The target was a UBA domain-containing protein from Pentapetalae.

Target sequence: MSRQTSPGSSGDPIADKYITSGLNRDAVPLAVANFGDNPTKVREFADHYTRLRDMGFSSNAVGEALLMFDNDTEKALAYLLNNSS

Starting binder sequence: PTEREREAATARELGRIIAGSPELTRKFREQAAQPVDLNSPRGRRQRRAMRLTARHVERELAA

This is the structural model for those sequences.
């Protein structure tokens, strides 16, 4: 059976730091993987992720769009609005 | 900045982006017109997020 001793659930102490500080747990690993331990970029990514998710877009679509356009919120938003049902 | 301040700043940025493009404004209004489940916390958050962003879109268009 899967035993979960994952320290901080992601296995990355940098990501766990941001999640513990209150940032979106789905967004933080993506942000850290792409921006590293950059508090400004990680928080900006997580904030945009959360707001787009709250607008009704799926977690996969929001994450993909923001990463596809390098945290360019204008292009990500245009993509989401044009490709949402 | 506080969570509330970050939320407001993001909504303002999204509103400016949407209002800067007639096509995005139209698509956003179509998305905002979709019904949400106000009996659920997720639906209420979605309505709040859409209303906050819409307020900024209309402010930008009026300027």
């Amino acid at each position: 059976m899967s035993r979960q001793t994952s320290p901080g659930s992601s296995g990355d102490p940098i990501a766990d730091k941001y999640i513990t500080s209150g940032l979106n747990r789905d967004a933080v690993p993506l942000a850290v993987a792409n921006f590293g331990d950059n508090p400004t970029k990680v928080r900006e990514f997580a904030d945009h992720y959360t707001r787009l998710r709250d607008m009704g877009f799926s977690s996969n679509a929001v994450g993909e769009a923001l990463l596809m356009f390098d945290n360019d919120t204008e292009k990500a938003l245009a993509y989401l609005l044009n490709n949402s049902s | 900045p506080t969570e509330r301040e970050r939320e407001a700043a993001t909504a303002r940025e999204l509103g400016r982006i949407i209002a800067g493009s007639p096509e995005l404004t139209r698509k956003f209004r179509e998305q905002a017109a979709q019904p949400v489940d106000l009996n659920s916390p997720r639906g209420r958050r979605q309505r709040r997020a859409m209303r906050l962003t819409a307020r900024h879109v209309e402010r930008e268009l009026a300027a």

All structures here were computer models, and every effect on binding was predicted from them rather than measured.

The first mutant changed the binder's arginine 6 to glutamine and phenylalanine 28 to glutamine, and predicted binding was sharply reduced. On helix 1, Arg6 had formed a salt bridge with the target's Asp47, while on helix 2, Phe28 had rested against the target's Met55 and Leu81. The mutant could not be placed reliably on the target. Glutamine offers neither a charge nor a broad nonpolar face, so either loss may have mattered.

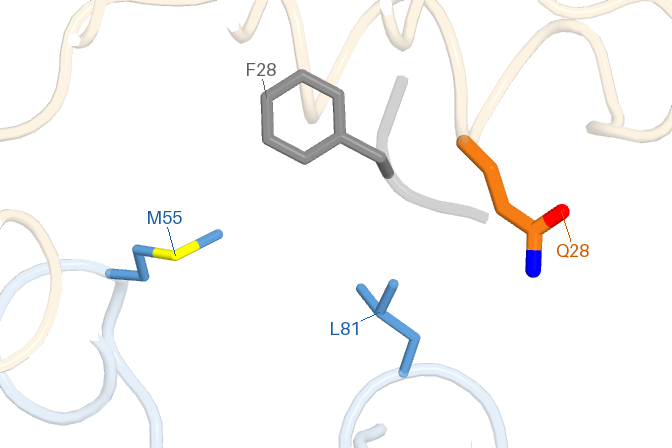
Phenylalanine 28 to glutamine, overlaid on the earlier pose near the target's Met55 and Leu81, with the old side chain gray, the new one orange and target residues blue. Dashes in these pictures mark polar contacts in a single prediction; some don't hold up in repeat predictions, and the text doesn't count them.

Changing leucine 14 to phenylalanine and glutamine 31 to arginine was predicted to stabilize the complex. Leu14, on helix 1, had only grazed the target's Arg51, Leu52, Met55, Thr73 and Leu77. The larger ring settled against all of them and reached His48, apparently filling a largely nonpolar hollow. On helix 2, Arg31 stayed beside the target's Phe57, its hydrogen bond going to the backbone of Gly56 instead of Met55. Either mutation could have helped, and both passed into the running best.

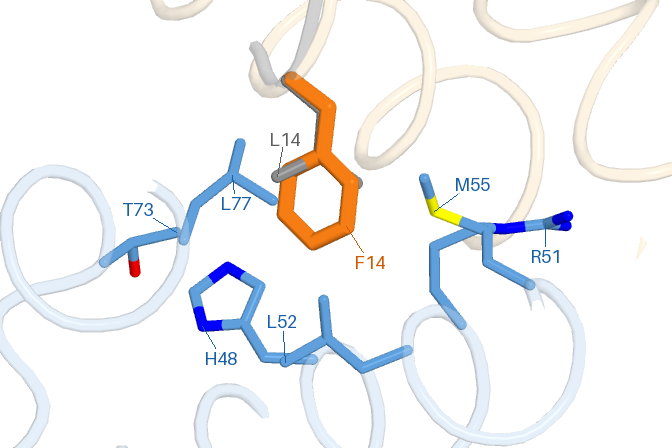
Leucine 14 to phenylalanine, among the target's His48, Arg51, Leu52, Met55, Thr73 and Leu77.

With phenylalanine 14 to tyrosine and threonine 53 to isoleucine, predicted binding was improved. Tyr14 kept the ring's contacts and added a hydrogen bond to the target's His48, which lost its bond to the binder's Glu13. On helix 3, Ile53 pressed against the target's Met55, which threonine had only brushed. A polar tip for the histidine and a greasier neighbour for the methionine both made chemical sense, and this mutant became the running best.

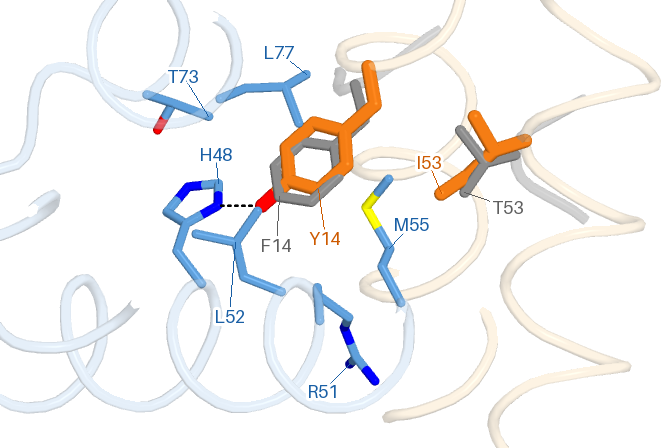
Phenylalanine 14 to tyrosine and threonine 53 to isoleucine, with the target's His48, Arg51, Met55 and Leu77.

A mutant combining glutamate 3 to tyrosine, glutamate 7 to glutamine, glutamate 30 to serine and isoleucine 53 to valine underperformed the running best in silico. Early in helix 1, Glu3 had paired with the target's Arg51 and Glu7 had lain against it, but neither replacement held a contact. Ser30 gave up a faint touch on the target's Ser85, and the shorter Val53 hardly reached its Met55. Lost charge pairing and thinner packing were both plausible causes.

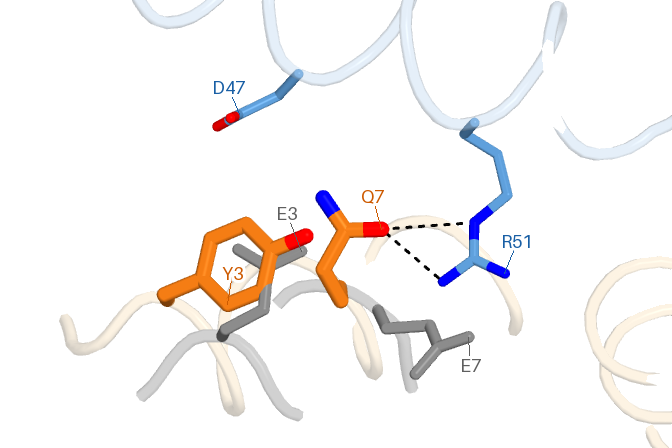
Glutamate 7 to glutamine and glutamate 3 to tyrosine, near the target's Asp47 and Arg51.

Glutamate 13 to alanine, isoleucine 18 to threonine, arginine 42 to tryptophan and glutamine 46 to isoleucine were together predicted to destabilize the complex severely. Glu13 had contacted the target's Thr73, Ile18 its Leu77 and Leu81, and Gln46 its Met55 and Gly56, while Arg42 had sat near the like-charged target Arg53. No dependable binding arrangement emerged. A smaller, more polar residue against the leucines was one suspect among several.

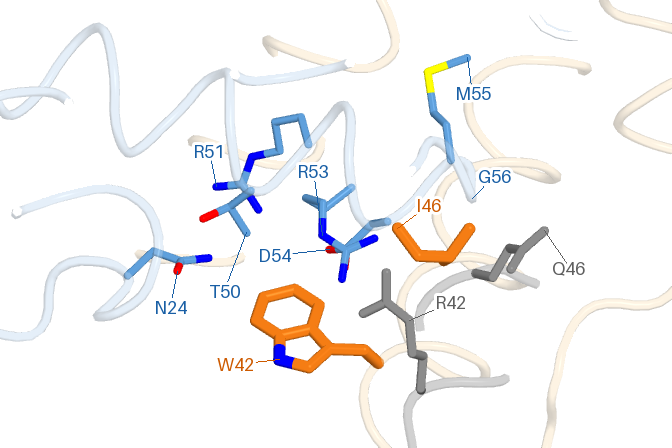
Glutamine 46 to isoleucine and arginine 42 to tryptophan, overlaid on the earlier pose near the target's Arg53, Asp54, Met55 and Gly56.

The combination of arginine 6 to tyrosine, glutamate 7 to valine, phenylalanine 28 to histidine and arginine 31 to tyrosine was predicted to impair binding. Tyr6 exchanged a repulsion with the target's Arg51 for contact with Asp47, and Val7 still touched Arg51. Tyr31 spread over the target's Met55, Phe57, Leu81 and Ser84 but lost the bond to Gly56. The smaller, more polar His28 let go of the target's Met55, and the binder's Leu24 left Leu81, losses that may have outweighed the gains.

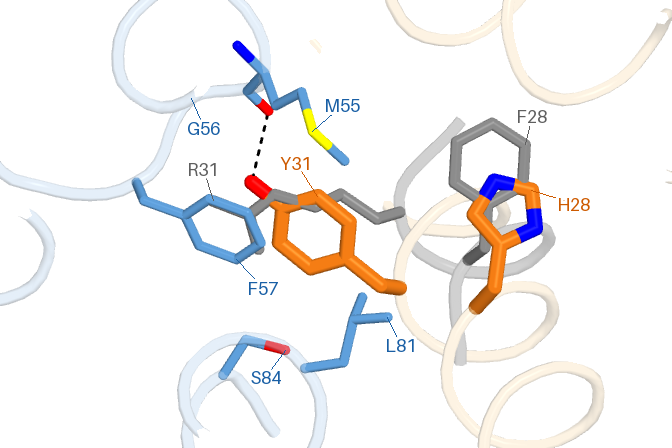
Arginine 31 to tyrosine and phenylalanine 28 to histidine, beside the target's Met55, Gly56, Phe57, Leu81 and Ser84.

Predicted binding was reduced by tyrosine 14 to phenylalanine paired with histidine 56 to aspartate. Without the hydroxyl, the ring stayed in its hollow but lost both its hydrogen bond and its packing with the target's His48. Binder position 56, on helix 3, made no lasting contact in either form. The hydroxyl was therefore the likelier explanation, although aspartate might have affected the helix or the overall charge.

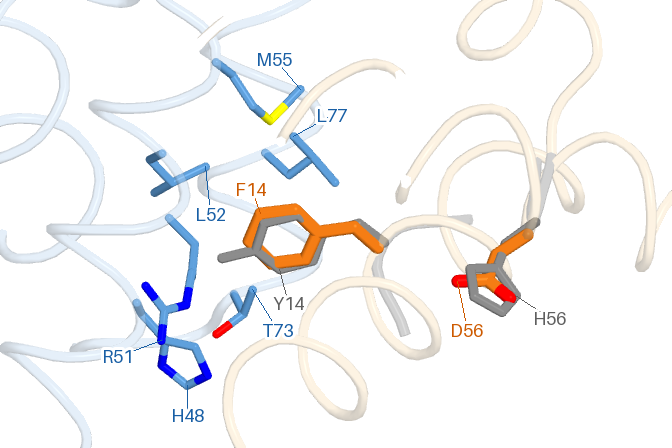
Tyrosine 14 to phenylalanine and histidine 56 to aspartate, with the target's His48, Arg51, Met55 and Leu77.

Isoleucine 17 to leucine with arginine 45 to histidine was predicted to diminish binding. On helix 1, Leu17 met the target's Glu74 and Leu77 just as isoleucine had. On helix 3, His45 lost the salt bridge from Arg45 to the target's Asp54. Histidine is shorter and mostly uncharged, so this seemed the more probable cost.

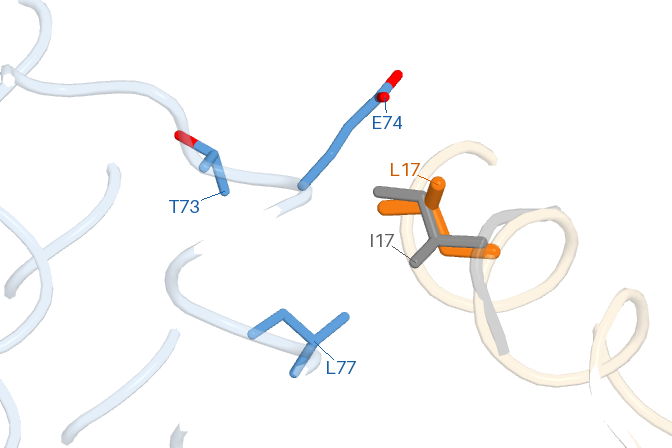
Isoleucine 17 to leucine, next to the target's Thr73, Glu74 and Leu77.

The mutant carrying arginine 31 to tyrosine and glutamine 46 to leucine underperformed in silico. Tyr31 again reached the target's Leu81 and Ser84 while giving up the backbone bond to Gly56, and Leu46 kept the target's Met55 but not Gly56. The binder's Leu24 and Phe28 also lost their respective holds on Leu81 and Met55. The new ring may have crowded its neighbours on helix 2.

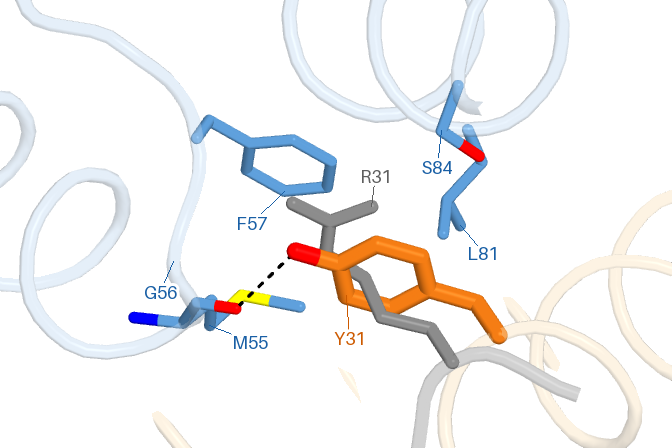
Arginine 31 to tyrosine, with the target's Met55, Gly56, Phe57, Leu81 and Ser84.

When glutamate 7 to tryptophan, tyrosine 14 to tryptophan, leucine 24 to valine and arginine 42 to leucine were combined, predicted binding was greatly reduced. Trp7 added contact with the target's Asp54, and Leu42 removed a repulsion with its Arg53. Trp14, however, lost the target's His48 and Thr73, Val24 fell short of its Leu81, and the binder's Ile17 came away from Leu77. The bulkier double ring may have fitted the hollow poorly, though it was not tested alone.

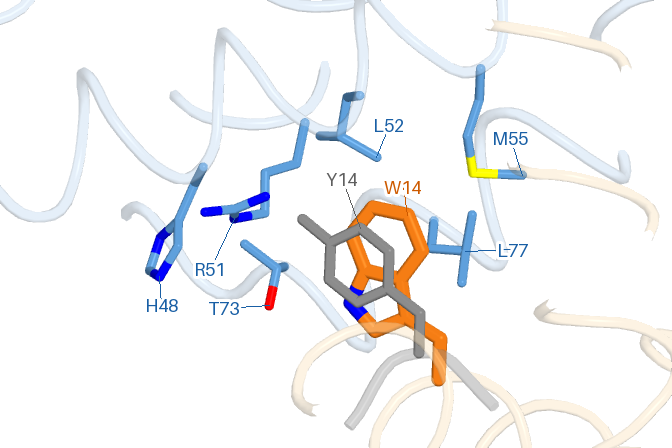
Tyrosine 14 to tryptophan, amid the target's His48, Arg51, Leu52, Met55, Thr73 and Leu77.

Glutamate 13 to histidine plus glutamine 46 to tyrosine was predicted to destabilize the complex. His13 turned a simple contact with the target's Thr73 into a hydrogen bond, but the binder's Tyr14 lost touch with that threonine. Tyr46 covered the target's Met55 and Gly56 as glutamine had. These small differences did not clearly explain the outcome.

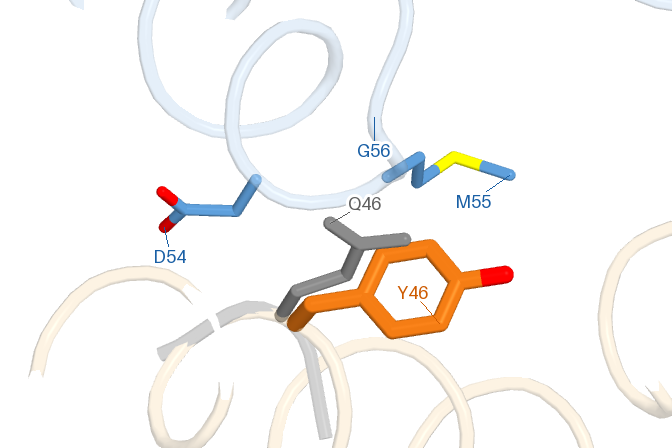
Glutamine 46 to tyrosine, near the target's Asp54, Met55 and Gly56.

Tyrosine 14 to histidine, isoleucine 18 to phenylalanine, lysine 27 to glutamine and arginine 45 to lysine were jointly predicted to impair binding heavily. His14 kept a hydrogen bond to the target's His48 but no longer reached Leu52 or Met55. Phe18 gained the target's Met55 and Gln27 bonded to its Asn82, while Lys45 touched its Asp54 without a salt bridge. New contacts seemingly could not repay an underfilled hollow and a lost charge pair.

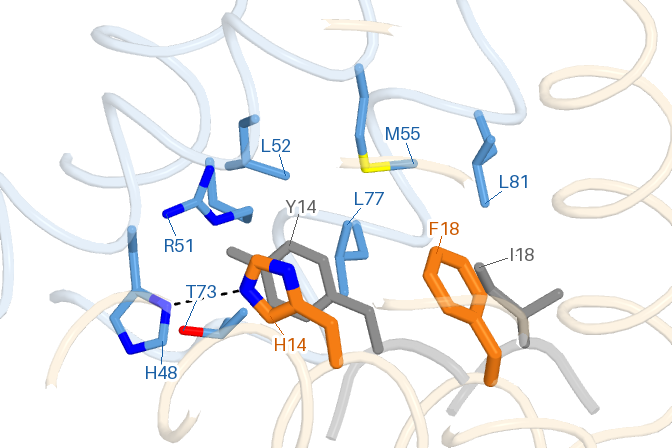
Tyrosine 14 to histidine and isoleucine 18 to phenylalanine, with the target's His48, Leu52, Met55, Leu77 and Leu81.

Mutating glutamate 13 to tyrosine and glutamine 46 to methionine was predicted to diminish binding. Tyr13 reached the target's Arg51 as well as Thr73, and Met46 traded the target's Met55 for Phe57. The whole binder shifted, its Arg6 gaining a salt bridge to the target's Asp54 while its Glu3 and Glu7 both left Arg51. The new position apparently gave up more than it gained.

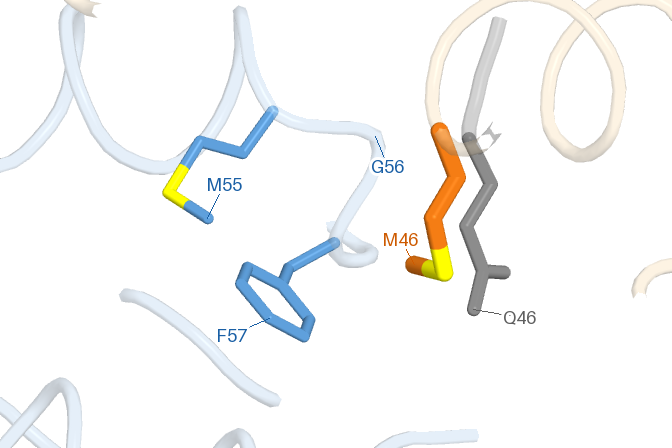
Glutamine 46 to methionine near the target's Met55, Gly56 and Phe57, with the old binder overlaid on the new pose.

A mutant with glutamate 13 to methionine, isoleucine 18 to aspartate, phenylalanine 28 to tryptophan and arginine 42 to aspartate badly underperformed in silico. Its placement was too uncertain for new contacts to be read. Aspartate would put a charge where Ile18 had covered the target's Leu77 and Leu81, and tryptophan would need more room than Phe28 beside its Met55. Either could have been disruptive.

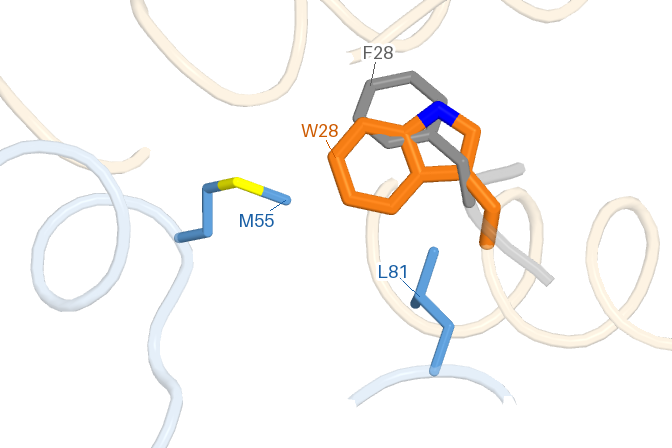
Phenylalanine 28 to tryptophan, by the target's Met55 and Leu81.

Arginine 42 to glutamate, glutamine 46 to arginine, alanine 49 to phenylalanine and histidine 56 to glutamine, all on helix 3, were predicted to boost binding. Glu42 ended the repulsion with the target's Arg53 without forming a contact of its own. Arg46 retained the target's Met55 and Gly56 and added the acidic Asp54. Ala49 had touched only that aspartate, whereas Phe49 also covered the target's Arg51 and Met55. Gln56 stayed clear of the target, and the binder's Arg31 lost its bond to Gly56. Better charge matching and wider packing may both have contributed, and the whole set entered the running best.

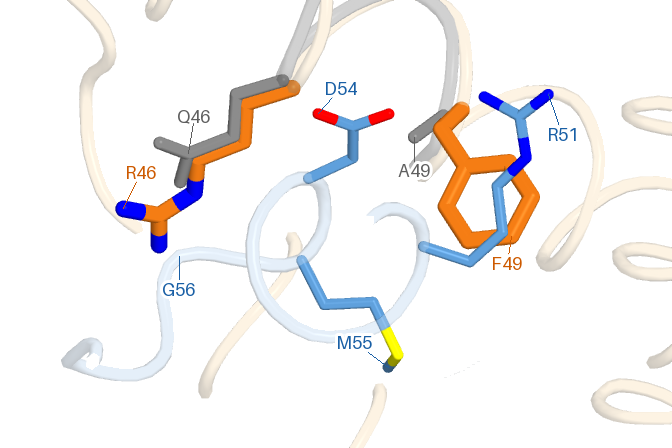
Glutamine 46 to arginine and alanine 49 to phenylalanine, with the target's Arg51, Asp54, Met55 and Gly56.

After isoleucine 18 to lysine and lysine 27 to arginine, predicted binding was drastically reduced. Ile18 had lain against the target's Leu77 and Leu81, and Lys27 against Leu81, but the mutant found no convincing position. Lysine to arginine is a conservative swap, so the charge introduced at binder position 18 looked the more likely cause.

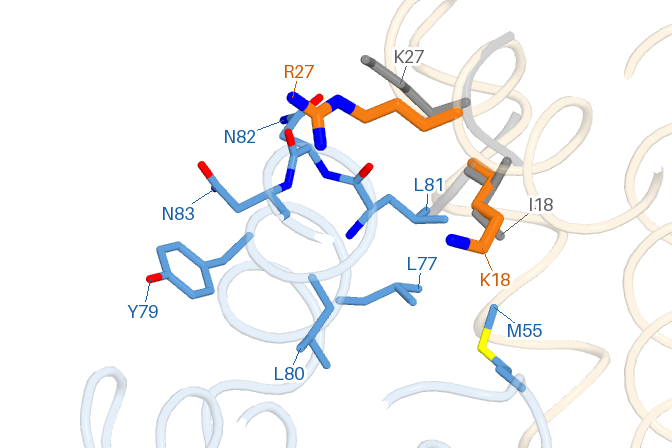
Isoleucine 18 to lysine and lysine 27 to arginine, overlaid on the earlier pose near the target's Leu77, Leu81 and Asn82.

Together, glutamate 3 to aspartate, glutamate 13 to phenylalanine, isoleucine 18 to glutamate and arginine 45 to leucine were predicted to destabilize the complex strongly. Again the model gave no trustworthy arrangement. The mutations shortened the partner of the target's Arg51, removed the partner of its Asp54 and replaced a nonpolar contact on its leucines with a charge. Glu13 had been only marginally involved.

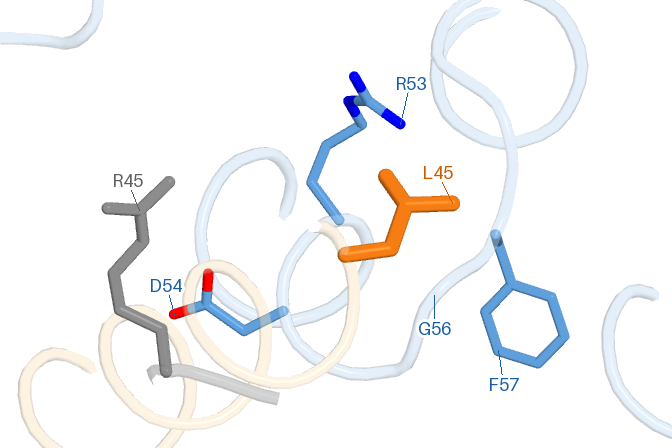
Arginine 45 to leucine, overlaid on the earlier pose near the target's Arg53, Asp54, Gly56 and Phe57.

Glutamate 7 to arginine and arginine 46 to aspartate were predicted to impair binding. Arg7 escaped glutamate's repulsion with the target's Asp54 but set a positive charge beside its Arg51. Asp46 placed a negative charge beside the target's Asp54 and no longer reached Met55 or Gly56. Both reversals created like-charge neighbours, which probably accounted for the decline.

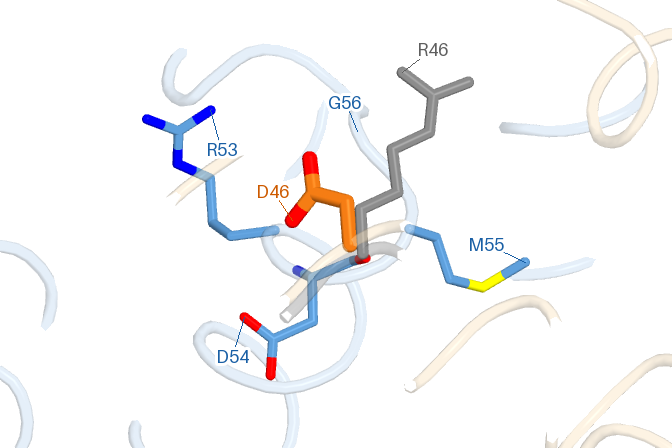
Arginine 46 to aspartate, beside the target's Arg53, Asp54, Met55 and Gly56.

With phenylalanine 28 to glutamine and arginine 31 to glutamine, the binder underperformed the running best by a wide margin in silico. Gln28 lost the target's Met55 and only skimmed Leu81. Gln31 kept the target's Phe57 and the backbone bond to Met55, but not the one to Ser85. Since the starting binder had docked well with Gln31, losing the ring at position 28 was the stronger suspect.

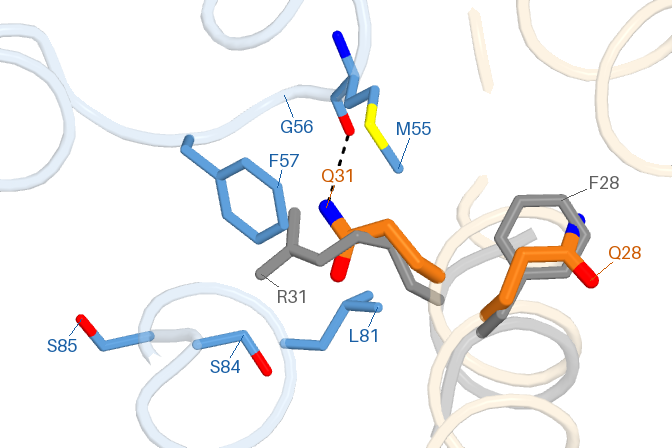
Arginine 31 to glutamine and phenylalanine 28 to glutamine, with the target's Met55, Phe57, Leu81 and Ser85.

The best design overall carried leucine 14 to tyrosine, glutamine 31 to arginine, arginine 42 to glutamate, glutamine 46 to arginine, alanine 49 to phenylalanine, threonine 53 to isoleucine and histidine 56 to glutamine. It far outperformed the starting binder in silico, and its interface was modelled with confidence.

Final binder sequence: PTEREREAATAREYGRIIAGSPELTRKFRERAAQPVDLNSPEGRRRRRFMRLIARQVERELAA

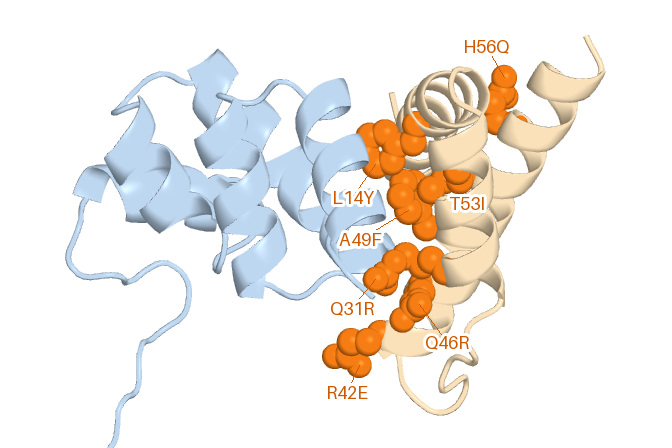
The whole final complex, with the target pale blue, the binder pale orange and side chains that differ from the start as orange spheres.

The predictions favored a binder that covered the target's nonpolar patch around Met55, Leu77 and Leu81, though mutations always came in groups and single-position preferences remained inferences. Tyrosine suited binder position 14, filling the hollow while bonding to the target's His48. The binder's Phe28, Phe49, Met50 and Ile53 surrounded Met55, and its Ile17, Ile18 and Leu24 covered the leucines. Around this core, the models favored an acidic binder residue 3 facing the target's Arg51, arginines at binder positions 45 and 46 by its Asp54, and arginine at 31 reaching its backbone near Phe57.

The predictions argued against a smaller or bulkier ring at binder position 14, a shorter side chain at 53, and like charges beside the target's Arg51, Arg53 or Asp54. Every mutant that replaced the binder's Ile18 or Phe28 fared worse in silico, and each one with a polar or charged residue at 18 lacked a reliable modelled complex.